Refining an antibody Fv against a RelE/StbE toxin

A tyrosine on a helix, with phenylalanines and an isoleucine nearby, marked the site studied here. The target was a bacterial addiction module toxin of the RelE/StbE family, and the binder was an antibody Fv.

Target sequence: MRTIEYTTQFKRDYKREIKGKYKAVFSNLFIEIIDTLARDEPLAAKHRDHALSNNWQDHRDCHIKPDLVLIYRKPDRQTLQLVRLGSHSELSL

Starting Fv: VH: QVQLVQSGAEVKKPGASVKVSCKASGYTNPLYSDNWVRQAPGQGLEWMGEIQALFGDPYYDEKFQGRVTMTRDTSISTAYMELSRLRSDDTAVYYCARFSLSLRKSKDYWGQGTTVTVSS VL: DIQMTQSPSFLSASVGDRVTITCRASQSDDNNLAWYQQKPEKAPKRLIYKADTLSSGVPSRFSGSGSGTEFTLTISSLQPEDFATYYCQQYELGTYTFGQGTKLEIK

Predicted structure:
Amino acid sequence: MRTIEYTTQFKRDYKREIKGKYKAVFSNLFIEIIDTLARDEPLAAKHRDHALSNNWQDHRDCHIKPDLVLIYRKPDRQTLQLVRLGSHSELSL
Amino acid sequence: QVQLVQSGAEVKKPGASVKVSCKASGYTNPLYSDNWVRQAPGQGLEWMGEIQALFGDPYYDEKFQGRVTMTRDTSISTAYMELSRLRSDDTAVYYCARFSLSLRKSKDYWGQGTTVTVSS
Amino acid sequence: DIQMTQSPSFLSASVGDRVTITCRASQSDDNNLAWYQQKPEKAPKRLIYKADTLSSGVPSRFSGSGSGTEFTLTISSLQPEDFATYYCQQYELGTYTFGQGTKLEIK
């Protein structure tokens, strides 16, 4: 299981989202997704996990909910870094 | 081996506060939240609240809003529950617990319980 | 405001019997429901989570079923160590709620 790290911006994104309409997600589905990613297991197809390009090279995008997006990366074999969290609009996607 | 070890029994008078500690030892998945559950003598289990895993945000059951404070010190792997303005019906065993409804192949972990007696 | 109604409150049964305990939620069909076993003077132990998934190390005679607002714990063949109190627990709207409990006694 990878060590979980976060960016300063992720922490701000998280604090915003736990006060929003997806509050209930953060004790269940969100945790399930992070655990899956940290174990290097595939996410279910509905989460649309995929590589990003251009400004987000080395990063991946997955959907916790259709408009709740996690941007993450695996910078080495032992790390899962949580980078951004928010709607497509919030993240300019 | 994961263990949750709680502070010892307490006797309090009405109007006082109590702070129960829960120290985790051994490796646990860092995605567990820290939960507090109490049980009055002869009664059922009552969830009081949680400290969310990542950043330690507390969520309290409505019944305890305004009287409970849950905190965590990650440097010593210890969670705390403080209940204020105690009354006799707060007499119970207080458990700390780590459980998740979403972690695969997860196990629940419970402290041994802390008896708090509130009497004049 | 989530409320859980568990039935029956008491159940008397013999070793080898099939036992069924029901839990009804007042809200939501999210299937974030767990079943716990508690023996006297011991902390609870989780048996089932996500309505139907056995926790690690739990014997296969325990099973959970249901969805929406009605859920069932079944013990297919009671063993002597199964006499305990059983609780359902639901997660909904950011909170956990336990049922009142079912005390299972030897007949």

Nothing was measured; all structures and outcomes were computed predictions. Numbering runs sequentially along each chain, with no antibody scheme. Each design was built from and compared with the baseline, the best design so far.

In the first design, heavy-chain p.Arg104His lowered predicted binding. This CDR-H3 arginine had hydrogen-bonded to target Thr36 and formed a salt bridge with target Glu41. The shorter, mostly neutral histidine probably could not replace it, although the variant gave no reliable pose to inspect.

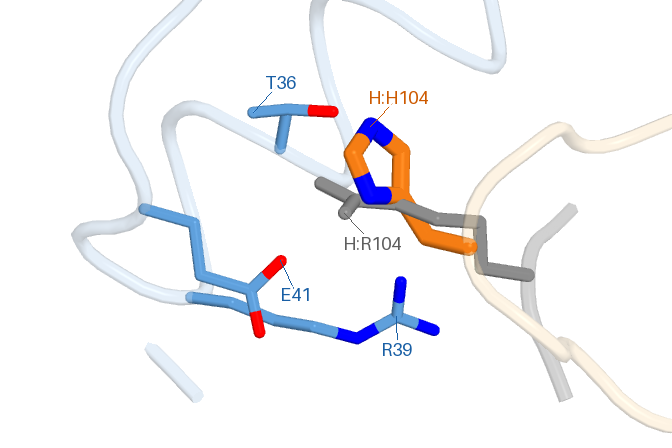
Heavy-chain p.Arg104His, with the old side chain gray, the new one orange, and target Thr36, Arg39 and Glu41 blue. The close-ups each come from a single predicted structure, whose polar contacts are dashed; the text counts only contacts that most of the models share.

With heavy-chain p.Leu54Phe and p.Phe55Glu in CDR-H2, the Fv was expected to bind worse. The leucine had only grazed the target, whereas the original phenylalanine had nestled among target Tyr6, Phe10, Lys11 and Tyr14. A carboxylate seemed ill suited to that largely aromatic patch, but the new pose was uncertain and neither change was tried alone.

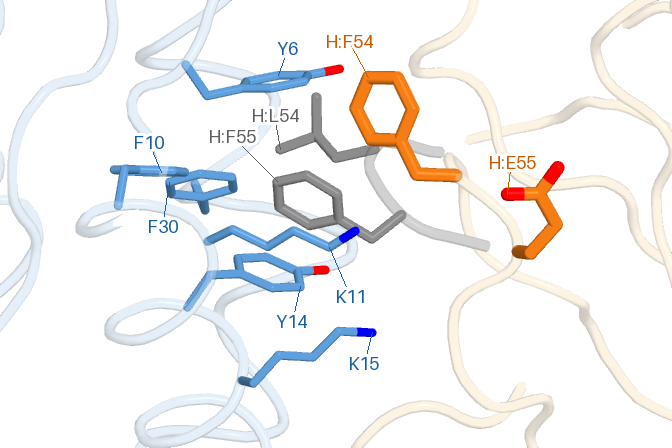
Heavy-chain p.Leu54Phe and p.Phe55Glu, overlaid on the earlier pose, with target Tyr6, Phe10, Lys11, Tyr14 and Phe30.

The modelled grip of the heavy-chain p.Leu31Met and p.Leu103Asn variant was far looser. Both leucines, in CDR-H1 and CDR-H3 respectively, had lain against target Ile31 and Asp35, and the first also met target Met1 and Ile4. A flexible methionine and a polar asparagine may have disrupted this shared packing, though no dependable structure emerged.

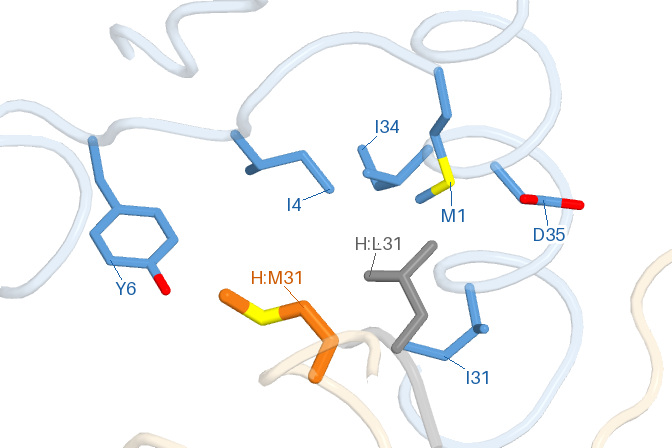
Heavy-chain p.Leu31Met, overlaid on the earlier pose, with target Met1, Ile4, Ile31 and Asp35.

Next, heavy-chain p.Leu103Lys and p.Arg104Lys reduced predicted binding. The first put a charge where leucine had covered target Ile31, and the second kept a charge but gave up arginine's branched hydrogen-bonding tip. Either could have hurt, and the Fv could not be placed with confidence.

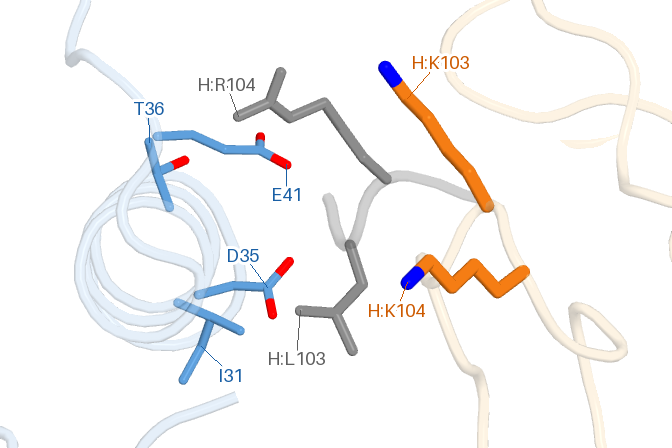
Heavy-chain p.Leu103Lys and p.Arg104Lys, overlaid on the earlier pose, with target Ile31, Asp35, Thr36 and Glu41.

With heavy-chain p.Gln52Arg and light-chain p.Leu93Val in place, the Fv was predicted to bind better and became the baseline. The CDR-H2 arginine kept glutamine's hydrogen bond to the target Phe26 backbone but dropped the one to target Tyr14. In CDR-L3, where leucine had made no lasting contact, valine settled against target Ile18, Phe26 and Ser27, its backbone bonding to the serine. The pair apparently more than repaid a lost salt bridge between heavy-chain Asp57 and target Lys15.

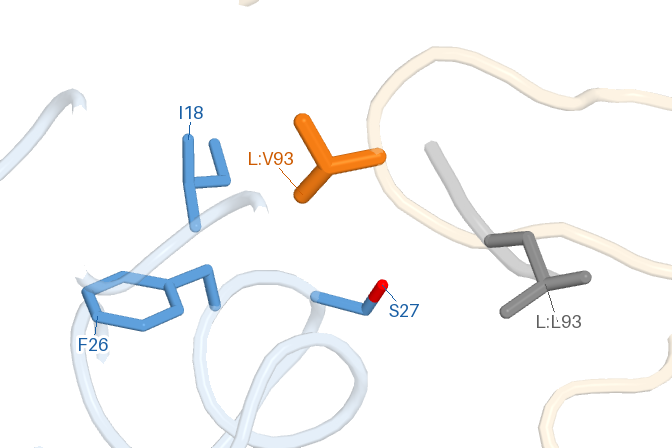
Light-chain p.Leu93Val with target Ile18, Phe26 and Ser27, the earlier Fv overlaid on the new pose.

Heavy-chain p.Lys105Arg with light-chain p.Asn32Tyr and p.Thr95Ser gave a tighter modelled grip, and all were carried forward. The CDR-H3 arginine gained a hydrogen bond to target Asn28. In CDR-L1, where asparagine had scarcely reached the surface, the longer tyrosine leaned on target Asn28 and Glu32 and hydrogen-bonded to the latter. The serine, like the threonine, made no stable contact. The pose shifted and heavy-chain Arg104 lost its bond to target Thr36, so the gain may have reflected a broader rearrangement.

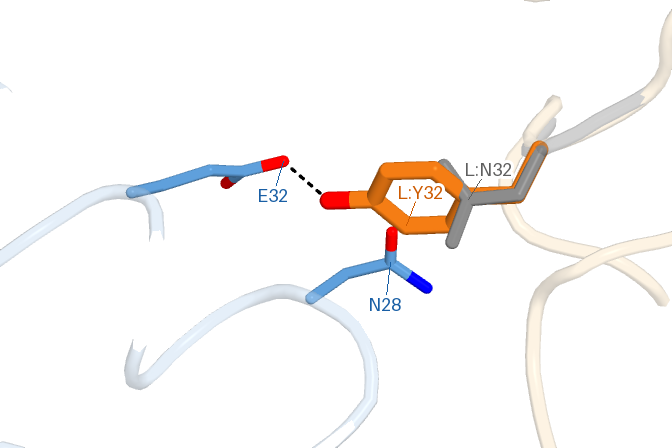
Light-chain p.Asn32Tyr with target Asn28 and Glu32, the earlier Fv overlaid on the new pose.

In CDR-H3, heavy-chain p.Leu101Val and p.Arg104Gly raised predicted binding and entered the baseline. The pose moved again, with valine touching target Asp35 where leucine had touched target Ile31. The arginine had by now no steady partner, and the glycine replacing it bonded to target Asp35 through its backbone. A side chain that mattered in the starting pose had apparently become dispensable.

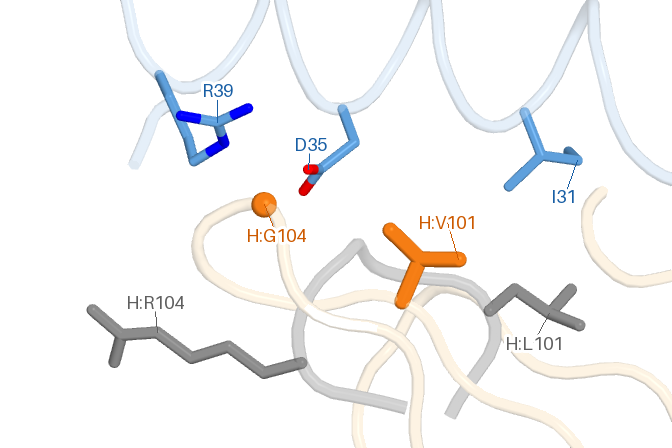
Heavy-chain p.Leu101Val and p.Arg104Gly with target Ile31, Asp35 and Arg39.

With heavy-chain p.Asp57Asn, p.Tyr59Ile and p.Val101Tyr, the Fv was expected to bind worse. The new tyrosine spread over target Ile31, Glu32 and Asp35. In CDR-H2, however, asparagine lacked aspartate's hydrogen bond to target Tyr14, and isoleucine lost the old ring's contact with target Lys23 and Ala24. Extra packing in one loop seemingly did not offset losses in another.

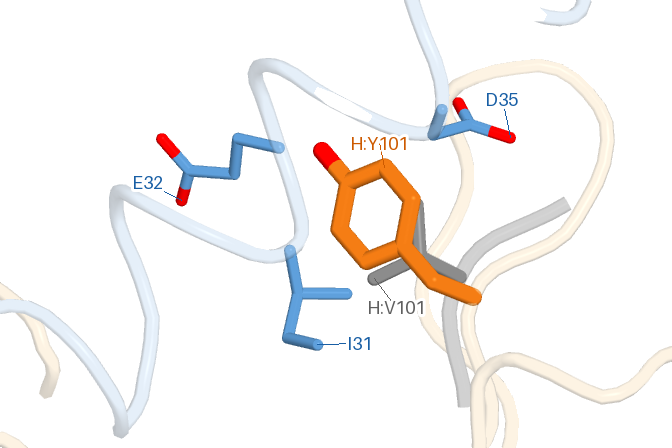
Heavy-chain p.Val101Tyr with target Ile31, Glu32 and Asp35.

The computed grip of the light-chain p.Asp30Ser and p.Tyr96Val variant was about the same, and the baseline stayed. Serine gave up a CDR-L1 salt bridge to target Lys46, and valine lost CDR-L3 hydrogen bonds to target Ser27 and the target Ala24 backbone. New contacts, including heavy-chain Ser102 with target Asn28, may have compensated.

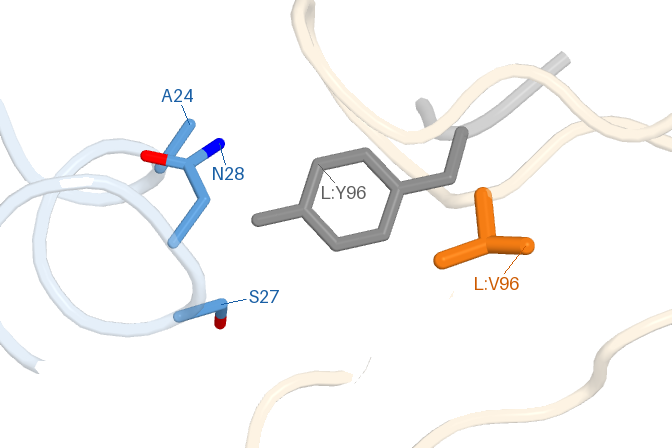
Light-chain p.Tyr96Val with target Ala24, Ser27 and Asn28.

Alone, heavy-chain p.Asp57Trp lowered predicted binding. Tryptophan covered target Lys11, Tyr14, Lys15 and Ile18, a wider area than aspartate had, but made no hydrogen bond to the tyrosine. As with asparagine earlier, the result suggested that this polar link was worth keeping.

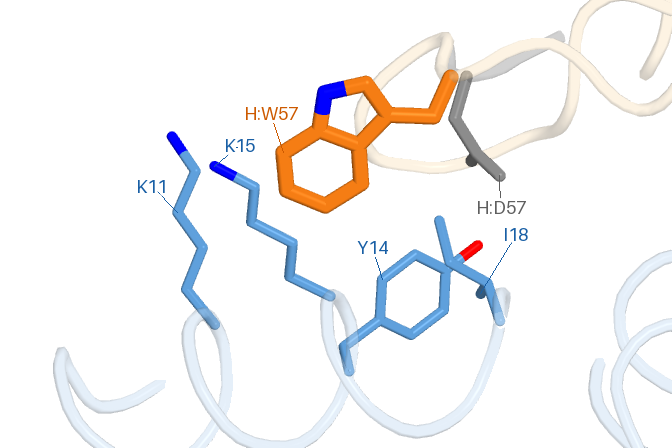
Heavy-chain p.Asp57Trp with target Lys11, Tyr14, Lys15 and Ile18.

With light-chain p.Tyr91Leu in CDR-L3, the Fv was predicted to bind better, and the change was kept. The backbone hydrogen bond to target Asn28 survived while the ring's packing disappeared. Elsewhere, light-chain Asp29 and Asp30 gained salt bridges to target Lys65. The benefit was perhaps indirect, with the smaller side chain letting CDR-L1 approach that lysine.

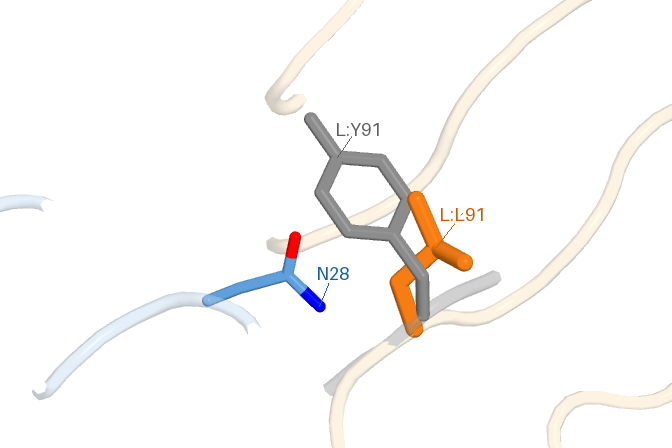
Light-chain p.Tyr91Leu with target Asn28.

Heavy-chain p.Glu50Asn, p.Arg52Tyr and p.Leu54Val left the modelled grip far looser. Asparagine lost glutamate's hydrogen bond to target Ser27. Tyrosine bonded to that serine's backbone but lost arginine's link to the target Lys23 backbone. The shorter valine only skimmed a surface where leucine had come to rest on target Ile4 and Phe30. The blame could not be divided among these CDR-H2 changes.

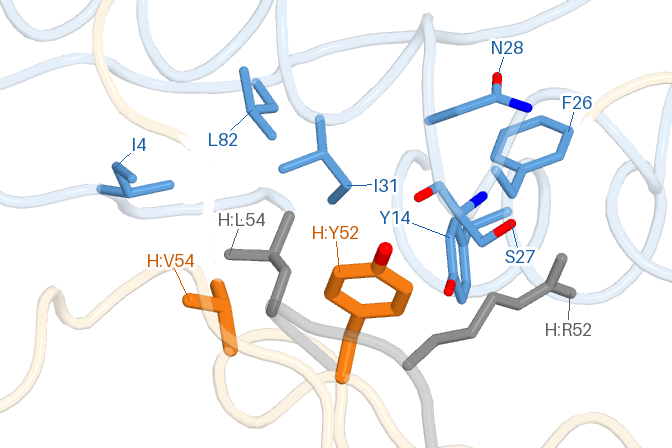
Heavy-chain p.Arg52Tyr and p.Leu54Val with target Ile4, Phe26, Ser27 and Ile31.

Together, heavy-chain p.Leu31Lys and p.Asp57Gly sharply lowered predicted binding. Lysine brought a charge to a position facing the nonpolar target Met1 and Ile4, while glycine removed the side chain that bonded to target Tyr14. Both were plausible causes, but there was no trustworthy pose to check them against.

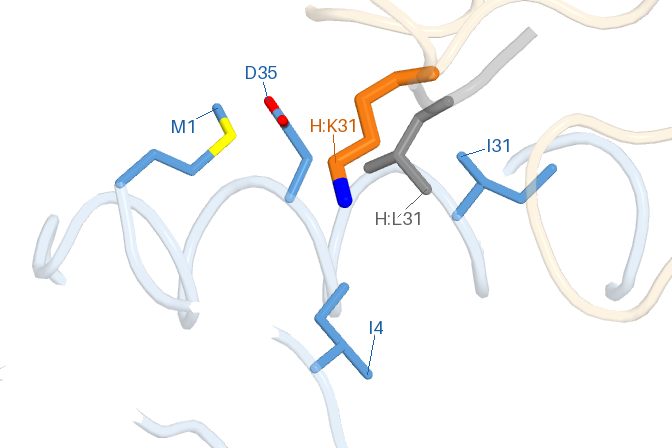
Heavy-chain p.Leu31Lys with target Met1, Ile4, Ile31 and Asp35.

With light-chain p.Asp30Phe, the Fv was expected to bind far worse. Salt bridges to target Lys46 and Lys65 gave way to contact with target Tyr22, and heavy-chain Arg52 let go of target Ser27. Serine had been tolerated here in a paired change, before the second bridge formed. The penalty may therefore have come from the ring's bulk, the charge's larger role in this baseline, or both.

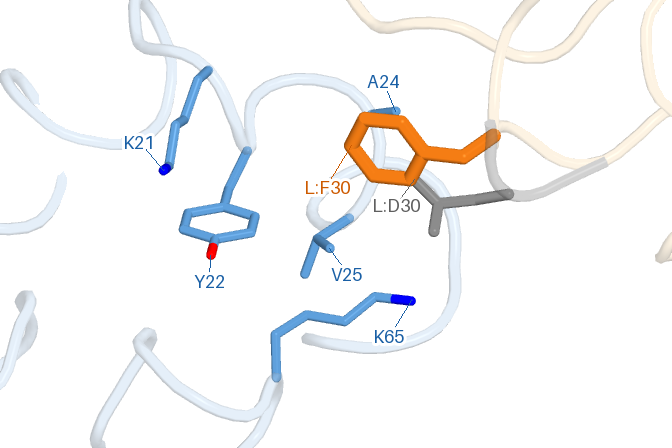
Light-chain p.Asp30Phe with target Lys21, Tyr22 and Lys65, the earlier Fv overlaid on the new pose.

The heavy-chain p.Arg52Asp, p.Asp57Tyr and p.Val101Lys variant had a much looser computed grip. The new aspartate bonded to target Tyr14 but abandoned arginine's contacts with target Lys23, Phe26 and Ser27. The new tyrosine offered packing without the former hydrogen bond. Lysine, despite its complementary charge, hardly reached target Glu32, against which valine had been resting. Any of these losses could have contributed.

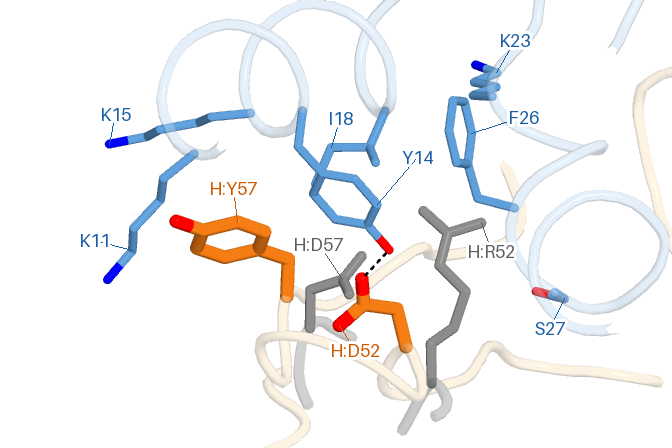
Heavy-chain p.Arg52Asp and p.Asp57Tyr with target Tyr14, Ile18, Lys23, Phe26 and Ser27.

In CDR-L3, light-chain p.Glu92Tyr greatly reduced predicted binding. A salt bridge to target Lys65 was exchanged for contact with target Ala24. The pose shifted, and heavy-chain Glu50 lost its hydrogen bond to target Ser27, suggesting that the charge pair had helped orient the whole Fv.

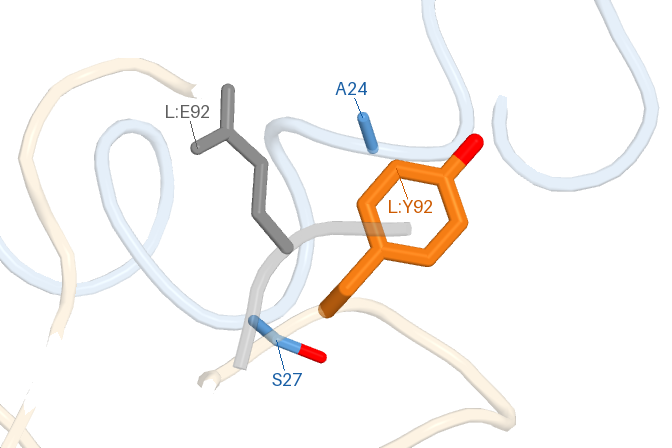
Light-chain p.Glu92Tyr with target Ala24 and Ser27, the earlier Fv overlaid on the new pose.

The best design combined heavy-chain p.Gln52Arg, p.Leu101Val, p.Arg104Gly and p.Lys105Arg with light-chain p.Asn32Tyr, p.Tyr91Leu, p.Leu93Val and p.Thr95Ser. It was predicted to bind far better than the starting Fv, through a confidently modelled interface.

Final Fv: VH: QVQLVQSGAEVKKPGASVKVSCKASGYTNPLYSDNWVRQAPGQGLEWMGEIRALFGDPYYDEKFQGRVTMTRDTSISTAYMELSRLRSDDTAVYYCARFSVSLGRSKDYWGQGTTVTVSS VL: DIQMTQSPSFLSASVGDRVTITCRASQSDDNYLAWYQQKPEKAPKRLIYKADTLSSGVPSRFSGSGSGTEFTLTISSLQPEDFATYYCQQLEVGSYTFGQGTKLEIK

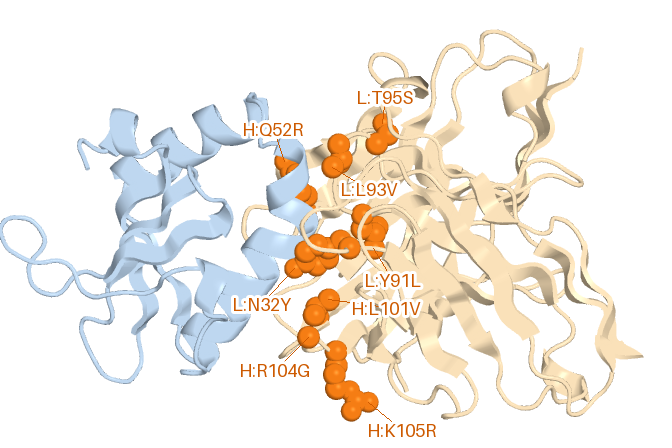
The whole final complex, with the target pale blue, the Fv pale orange and side chains differing from the start as orange spheres.

Overall, the predictions favored nonpolar side chains over the target's hydrophobic patch: heavy-chain Leu31 and Leu54 around target Ile4, and heavy-chain Phe55 among target Tyr6, Phe10 and Tyr14. Beside it they favored hydrogen bonding, from heavy-chain Asp57 to target Tyr14 and from heavy-chain Glu50 and Arg52 to target Ser27. Of these positions, only heavy-chain Asp57 was changed alone.

They also favored acids at light-chain positions 30 and 92, facing target Lys65, and leucine over tyrosine at light-chain position 91. Grouped changes supported light-chain Tyr32 against target Asn28 and Glu32, and small residues at heavy-chain positions 101 and 104. The changes to avoid, by these predictions, were placing charges on the hydrophobic patch and trading a well-paired acid for an aromatic ring, even one that covered more surface.